Mutations in a minibinder against a Chitinophaga 2'-5' RNA ligase

The target was the 2'-5' RNA ligase from Chitinophaga: MNFERGEQPHRPRVVQNRPSSQGGYGGNRDFGNSYNRGNRFNQGNNRPAPKRRFNKPPRQEKKIYFIALLPTAEAGKEIIRLKQEFAEHYGARFALKVLPHITLQVPFTADPFLEKTLTAGLAEFAASAQPFEVTLNGFGTSLFKAQRILYIKVAQEPAIMNIHKELVTFLRREFGFSRMLARDTFRPHVTVAFNDLTAPQLEAAWPEYEHRPFNISFKVNNLYFMRHNGSSWEVLQKCRLGQPL

The starting design was a 74-residue minibinder: DEFVKMAVNEIFINFISSENKVVQKFLFEIISPFLEGKEITKEDAQKVLDSYKDEDKDDYEEAADVAKLFIDLI

Here is the predicted structure of the unmutated complex.
Amino acid sequence: MNFERGEQPHRPRVVQNRPSSQGGYGGNRDFGNSYNRGNRFNQGNNRPAPKRRFNKPPRQEKKIYFIALLPTAEAGKEIIRLKQEFAEHYGARFALKVLPHITLQVPFTADPFLEKTLTAGLAEFAASAQPFEVTLNGFGTSLFKAQRILYIKVAQEPAIMNIHKELVTFLRREFGFSRMLARDTFRPHVTVAFNDLTAPQLEAAWPEYEHRPFNISFKVNNLYFMRHNGSSWEVLQKCRLGQPL
Amino acid sequence: DEFVKMAVNEIFINFISSENKVVQKFLFEIISPFLEGKEITKEDAQKVLDSYKDEDKDDYEEAADVAKLFIDLI
Repeated sequence: MNFERGEQPHRPRVVQNRPSSQGGYGGNRDFGNSYNRGNRFNQGNNRPAPKRRFNKPPRQEKKIYFIALLPTAEAGKEIIRLKQEFAEHYGARFALKVLPHITLQVPFTADPFLEKTLTAGLAEFAASAQPFEVTLNGFGTSLFKAQRILYIKVAQEPAIMNIHKELVTFLRREFGFSRMLARDTFRPHVTVAFNDLTAPQLEAAWPEYEHRPFNISFKVNNLYFMRHNGSSWEVLQKCRLGQPL
Repeated sequence: DEFVKMAVNEIFINFISSENKVVQKFLFEIISPFLEGKEITKEDAQKVLDSYKDEDKDDYEEAADVAKLFIDLI
């Protein structure tokens, strides 16, 4: 059975509970606070005056964030070994630039001024959840034409599927995230190769990985709120699951 | 920027299984070419999204959400 649709094939719209007409958040989509601000000072006809740089106010740059689960150090080492082995044998190496992770909330931009509120909200969300075990089991690939990925499958057990559903619901309700966050088709995975992975490379590799055994379990005690700092991904906050006592 | 491409690829992976045909069109007409190195501007992405406005209303609104997420990243 394919990774992307483990649930029910008889429902053509995968997000049956996504009321597309939710007006409460729709106002943000037209010109939410972020849209068009980053691009505007480069409009045509608007030539900058020469030599005016040192009185220019600092541009407030949006940052890129995402929310993830991270493996333990031992499981992470095994995932890194897989990435290194793949790069050595087949050539794709871009995935080595990213630490092993399971994405719960896809990357988004936000003003850094919102970091404090998001950090506090995620800590509150995490406190209401409980630690759980994650099992990595086997490999998968994208069969779609334009982009190639090889990944480790994450077992779709109730705990990880439920925390994802609860997280995206929480973000929509409390922070006005758009309904792209409420997708029912959650396919947790750990990427091994992408971006610089070509079709010939994937075709050469997939027979080795399709039935290759890989089975690791680890306990997840935290959500990780991640920020890109211009050079690398950094942990902005480690949000403990369940309230520590 | 390699890190922008990483972020966009996470979006691609998480939306590629969508049964929404308008989302699929946006992924393959805009996001996938961007990930393959084609220069895609915010205006390019918006024009393509606007060309879908006569599609099913619910399908279009989801594609607009995906497009907004992409446009905010680039």

All structures and effects on binding described here were computed, and none was measured.

1. The F3E form of the binder was predicted to grip the target less tightly than the starting design. Phe3, near the beginning of the binder's first helix, had rested against the target's His228, Ser231, Ser232 and Trp233. With glutamate there, the binder could not be placed reliably, so there were no new contacts to inspect. Trading a ring that covered this patch for a charge probably cost useful packing, at least in this sequence. The starting design remained the working design.

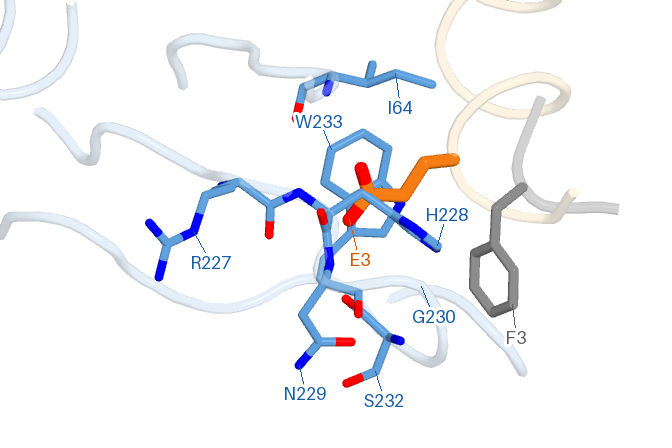
F3E, with the variant laid onto the earlier design's pose near the target's Ile64, His228 and Trp233, showing the old side chain in gray, the new one in orange and target residues in blue. The close-ups each come from a single predicted structure, whose polar contacts are dashed; the description keeps to bonds found in a majority of the models.

2. The thing to know about E62D is that it strengthened the predicted interaction with the target. Glu62, in the binder's fourth helix, had made no consistent contact, whereas Asp62 formed a salt bridge with the target's Arg183 as the binder shifted position. The charge was the same and the side chain one methylene shorter, so the gain presumably came from where the carboxylate was held. E62D entered the working design.

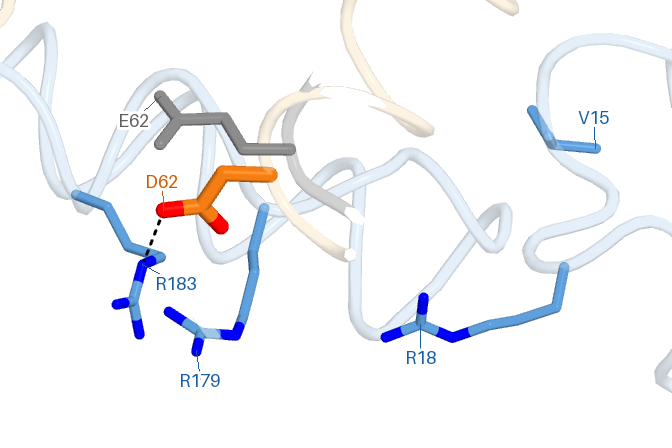
E62D, shown with the target's Arg179 and Arg183.

3. With N9E, the binder was a far weaker predicted hit than the working design. Asn9, in the first helix, had lain against the target's Phe194, and the glutamate variant had no dependable binding mode. A longer, charged side chain may have been awkward beside that ring in this arrangement, but without a trustworthy structure the cause stayed uncertain. Asn9 was retained.

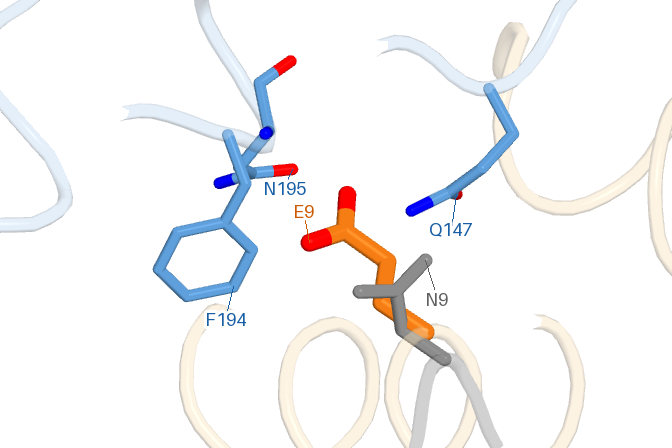
N9E, shown with the target's Gln147, Phe194 and Asn195.

4. Between the working design and the D72N variant, neither was clearly the better binder in the prediction. Asp72, late in the fourth helix, had only grazed the target's Thr109. Asn72 sat more fully against it, and a shift of the binder brought its Phe12 onto the target's Phe144. These added contacts brought no clear benefit, and the charge at 72 seemed to matter little. The mutation was not kept.

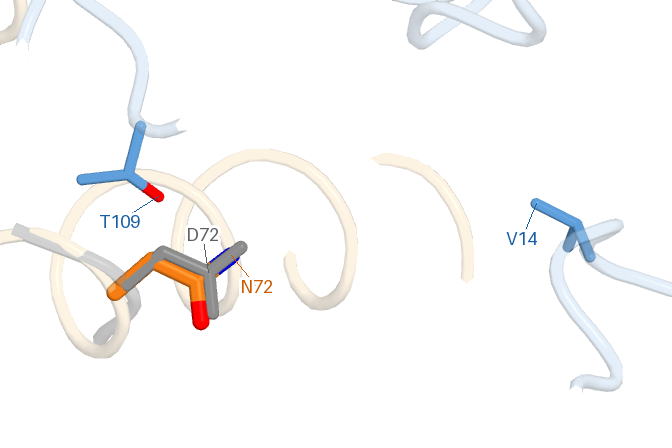
D72N, shown with the target's Val14 and Thr109.

5. The D65K form was predicted to hold the target far less tightly than the working design. Asp65, also in the fourth helix, had lain against Ser178 and Met180 in a target loop that carries Arg179 and Arg183. With lysine, no convincing complex emerged. The likely explanation is electrostatic, since the mutation put a positive charge where an acid had faced an arginine-bearing surface. Asp65 stayed.

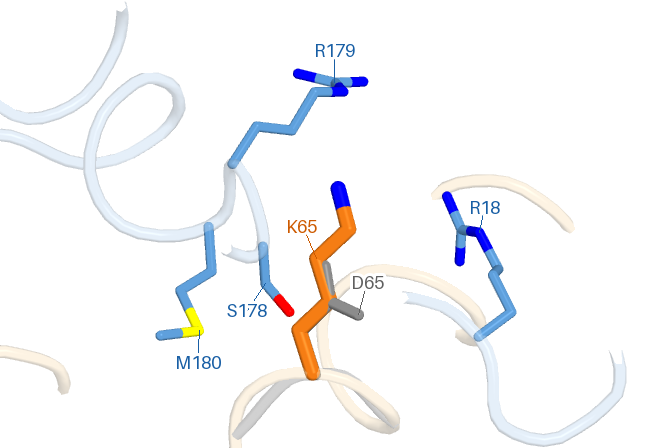
D65K, with the variant laid onto the earlier design's pose beside the target's Ser178, Arg179 and Met180.

6. E2Q left the predicted interaction with the target essentially alone. Glu2, at the tip of the first helix, had touched the target's Phe94 and formed a salt bridge with its Lys97. In a shifted pose, Gln2 lost the charge pairing but lay against both residues. A neutral side chain of similar size apparently served as well, suggesting that this salt bridge contributed little. The working design kept Glu2.

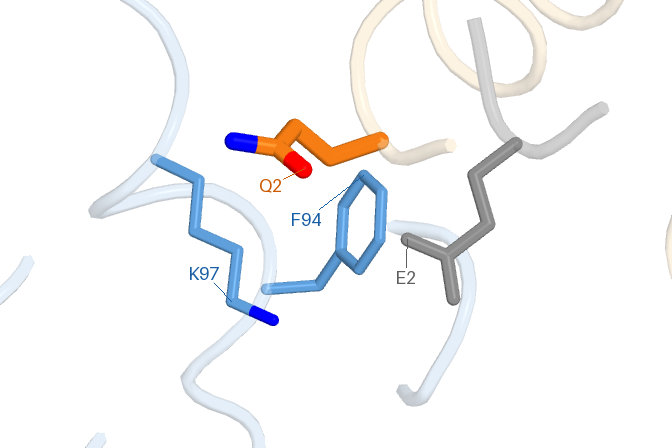
E2Q, shown with the target's Phe94 and Lys97.

7. The binder carrying E10D came out as a far weaker predicted hit than the working design. Glu10, in the middle of the first helix, had hydrogen-bonded to the target's His101 and Thr103 while resting on Pro107. The aspartate variant could not be docked with any certainty. Because the charge was unchanged, reach is the likely issue: a carboxylate drawn one carbon back toward the helix may not span the distance to both partners. Glu10 was retained.

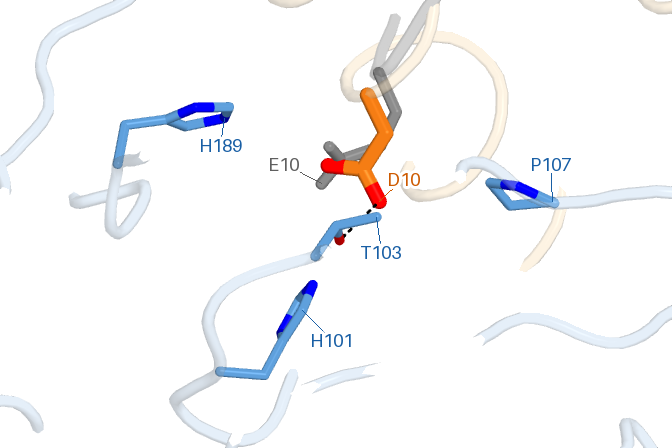
E10D, shown with the target's His101, Thr103, Pro107 and His189.

8. Of the working design and the F15A variant, neither had a clear predicted advantage. Phe15, toward the end of the first helix, had covered the target's Met180 and Leu181, and Ala15 made no lasting contact. The binder resettled: its Glu2 exchanged the salt bridge to the target's Lys97 for a hydrogen bond and packing with His228, and its Phe3 met the target's Pro107 as its Ala7 and Glu10 left that residue. The rearrangement may have offset the missing ring, or the ring may have been worth less than it looked. Phe15 stayed.

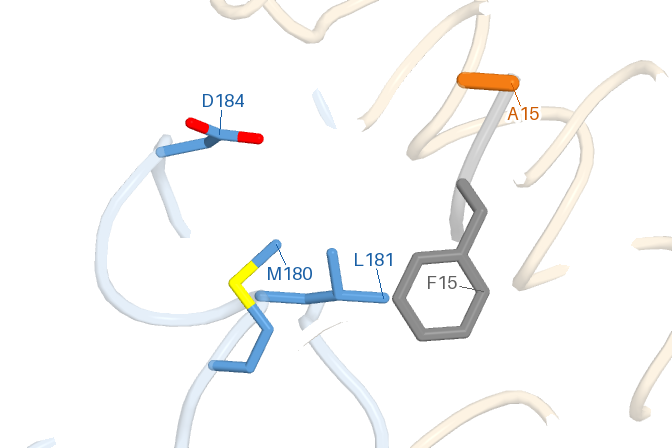
F15A, shown with the target's Met180, Leu181 and Asp184.

9. The S17F form was predicted to grip the target far more tightly than the working design. Ser17, in the loop after the first helix, had touched and hydrogen-bonded to the target's Arg187. Phe17 gave up the hydrogen bond but lay against both Arg187 and the target's Tyr151, and the accompanying shift brought the binder's Phe12 onto the target's Ile149. An aromatic ring suits a tyrosine and the long side chain of an arginine, and it probably buried surface that serine was too small to cover. S17F was carried forward.

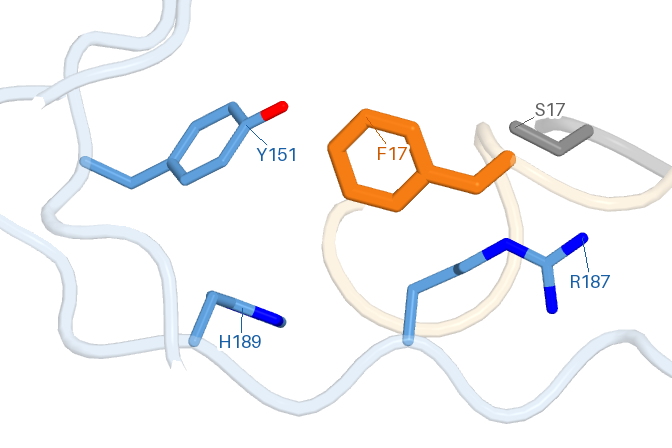
S17F, shown with the target's Tyr151, Arg187 and His189.

10. E2Y weakened the predicted interaction relative to the new working design. Tyr2 lay against the target's Phe94 in place of the salt bridge from Glu2 to the target's Lys97, the pose moved, and the binder's Phe12 came off the target's Ile149. Since glutamine had been tolerated here, loss of charge alone is an unlikely explanation. The bulky ring may instead have nudged the helix out of its better seat. Glu2 was kept.

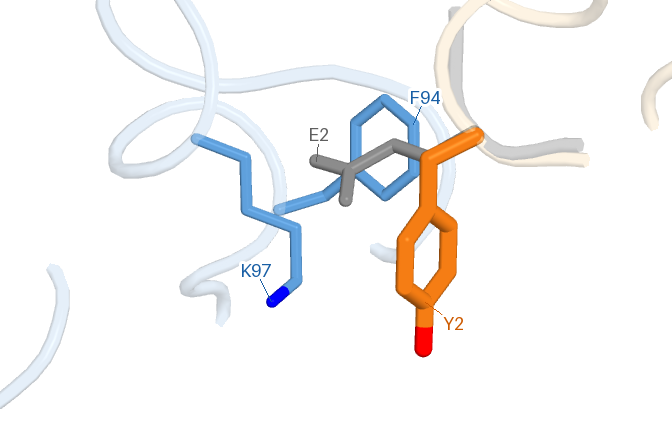
E2Y, with the old binder laid onto the new pose beside the target's Phe94 and Lys97.

11. With L69Y, the binder was a stronger predicted hit than the working design. Leu69, in the fourth helix, had just brushed the target's Val106 and Pro107. Tyr69 settled against the target's Val106 and Ser178 and hydrogen-bonded to Gln105 and the Ser178 backbone. As the pose adjusted, the binder's Asn14 and Asp62 came to rest on the target's Met180 and Arg183, respectively, and its Glu19 gained a backbone hydrogen bond to the target's Asp184, although its Phe12 left Ile149. Tyrosine seemed to fit by offering a ring for packing and a polar tip with enough reach. L69Y joined the working design.

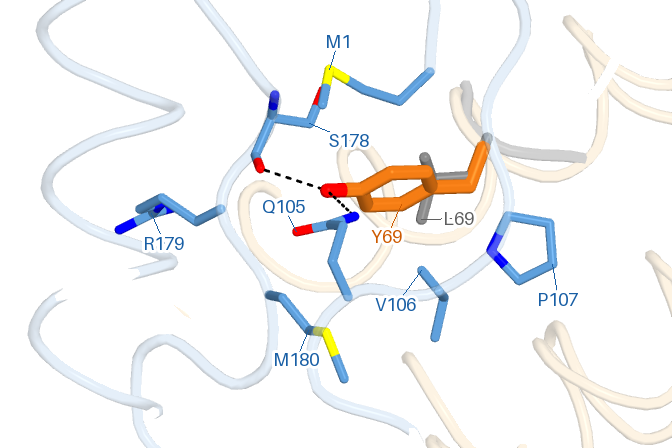
L69Y, with the old binder laid onto the new pose among the target's Gln105, Val106, Pro107 and Ser178.

12. Of the working design and the Y69E variant, the better predicted binder was the working design, by a wide margin. Glu69 lost the tyrosine's hydrogen bonds and packing and only skimmed the target's Pro107 and Phe108. The binder moved, and its Asn14, Glu19 and Asp58 lost contacts with the target's Met180, Asp184 and Arg183, respectively. Polarity alone was evidently no substitute for the ring, and a charge probably suited these nonpolar neighbors poorly. Tyr69 stayed.

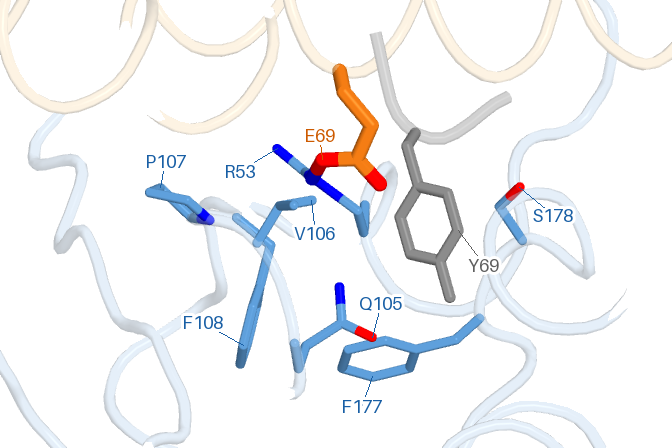
Y69E, shown with the target's Gln105, Val106, Pro107, Phe108 and Ser178.

13. The F3E+N9E form was predicted to grip the target more tightly than the working design. Phe3 had by now been lying against the target's Arg29, Ile64, His228 and Gly230, and Glu3 kept only Ile64 and His228. Glu9 preserved Asn9's contact with the target's Phe194 and hydrogen bond to Asn195, and added packing against Asn195. The first helix reseated, bringing the binder's Met6, Ala7 and Phe12 onto the target's His228, Ile64 and Phe144, respectively, while its Glu2 lost the salt bridge to Lys97. Each mutation had been unfavorable alone, but before Phe17 and Tyr69 were present. Those residues may have secured a pose that accommodated the glutamates, or the two mutations may have needed each other. Neither could be credited separately, and both were carried forward.

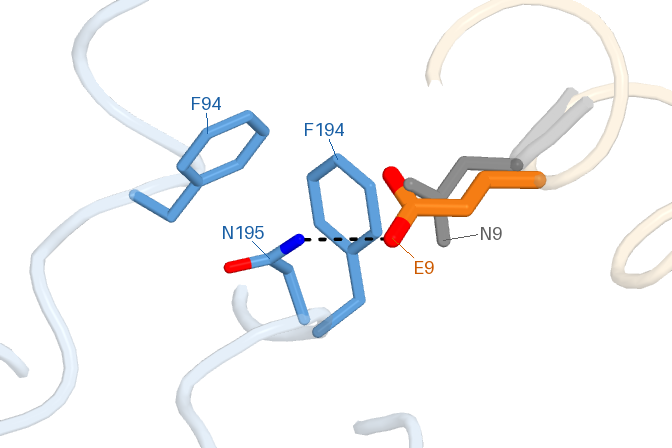
N9E within the F3E+N9E variant, shown with the target's Phe94, Phe194 and Asn195.

14. E36I made no real difference to the predicted interaction. Glu36, in the binder's second helix, had touched the target's Ala146, and Ile36 did the same. Elsewhere, the binder's Glu9, Glu10 and Phe12 gained packing against the target's Phe94, Thr103 and Phe194, respectively, while its Glu61 lost a salt bridge to the target's Arg183. The light contact at 36 seemed indifferent to whether the side chain was charged or hydrophobic. Glu36 was retained.

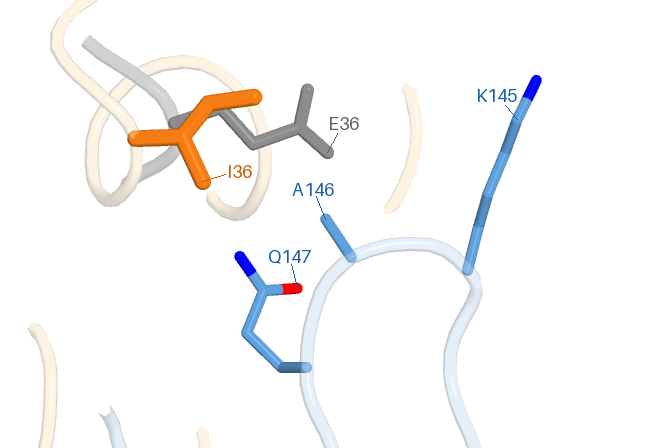
E36I, shown with the target's Lys145, Ala146 and Gln147.

15. The binder with D62E, which restored the original residue, was a far weaker predicted hit than the working design. Glu62 still formed a salt bridge with the target's Arg183 but no longer lay against it as Asp62 had. The pose shifted, separating the binder's Ala7 from the target's Trp233 and its Phe15 from Val106, and breaking the hydrogen bond from its Ser18 to the target's Asp184. Aspartate had now been favored in two backgrounds, probably because the shorter side chain paired with the arginine while letting the rest of the binder sit properly. Asp62 stayed.

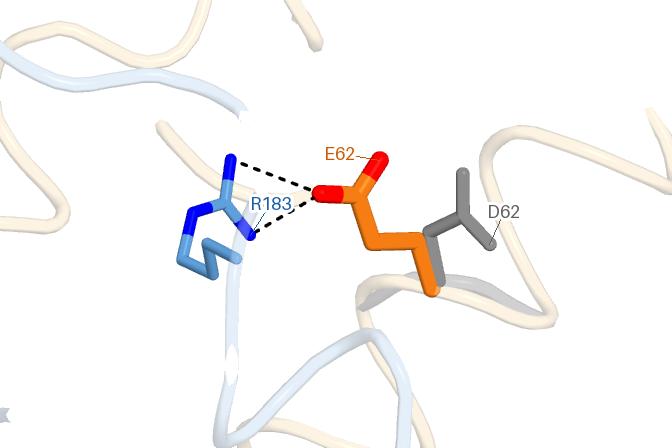
D62E, with the old binder laid onto the new pose beside the target's Arg183.

16. Between the working design and the E61A variant, the prediction favored neither. Glu61, in the fourth helix, had formed a salt bridge with the target's Arg183, and Ala61 had no persistent contact. With a shift in pose, the binder's Phe12 reached the target's Phe194 and its Asp72 reached the target's Gln16. The binder's Asp58 and Asp62 also paired with Arg183 in the working design, so a third acid was probably redundant. The mutation was not adopted.

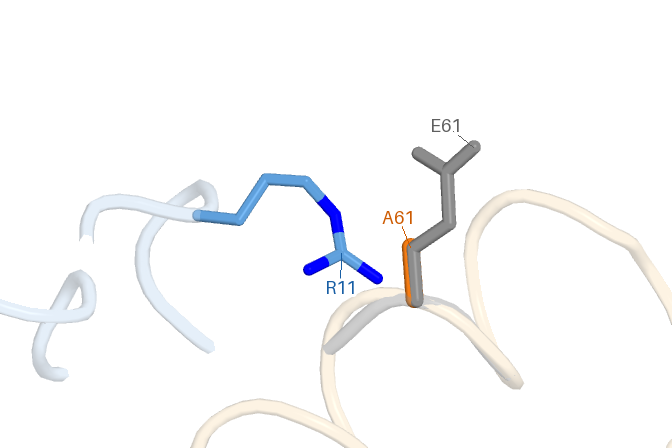
E61A, with the old binder laid onto the new pose and the target's Arg11 drawn.

The best design overall was F3E+N9E+S17F+E62D+L69Y, which had a confidently modelled interface and was predicted to bind far better than the starting design: DEEVKMAVEEIFINFIFSENKVVQKFLFEIISPFLEGKEITKEDAQKVLDSYKDEDKDDYEDAADVAKYFIDLI

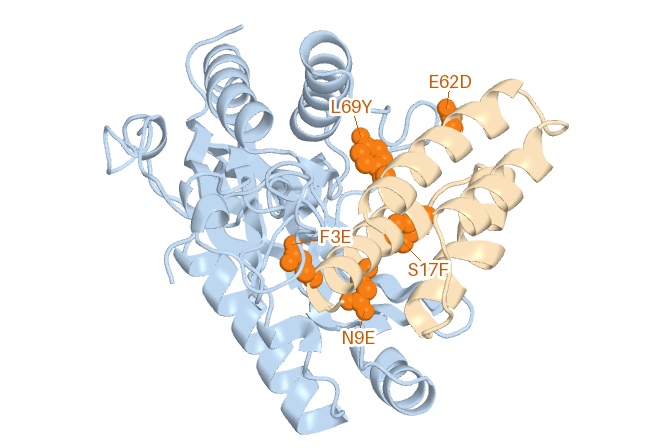
The whole final complex, with the target in pale blue, the binder in pale orange and the side chains that differ from the start as orange spheres.

For this target, the predictions favored a binder anchored by Glu10, Phe17, Asp62, Asp65 and Tyr69. Position 10 needed glutamate's reach to the target's His101 and Thr103. Position 17 did best with an aromatic ring against the target's Tyr151, Arg187 and His189, and position 69 with a tyrosine that could both cover the target's Val106 and hydrogen-bond to Gln105 and Ser178. The fourth helix was best kept acidic where it faced the target's arginines, with a short aspartate at 62 for Arg183 and another at 65 for Arg179. Hydrophobic contacts from the binder's Phe12, Ile13, Ile16, Leu27 and Phe28 around the target's Phe144 and Ile149 filled out the interface, though these positions were never mutated.

The predictions argued against aspartate at 10, glutamate at 62 or 69, lysine at 65 and tyrosine at 2. They were largely indifferent to glutamine at 2, alanine at 15 or 61, isoleucine at 36 and asparagine at 72. Glutamates at 3 and 9 were favored only as a pair in the later design, so they should not be assumed to help in another background.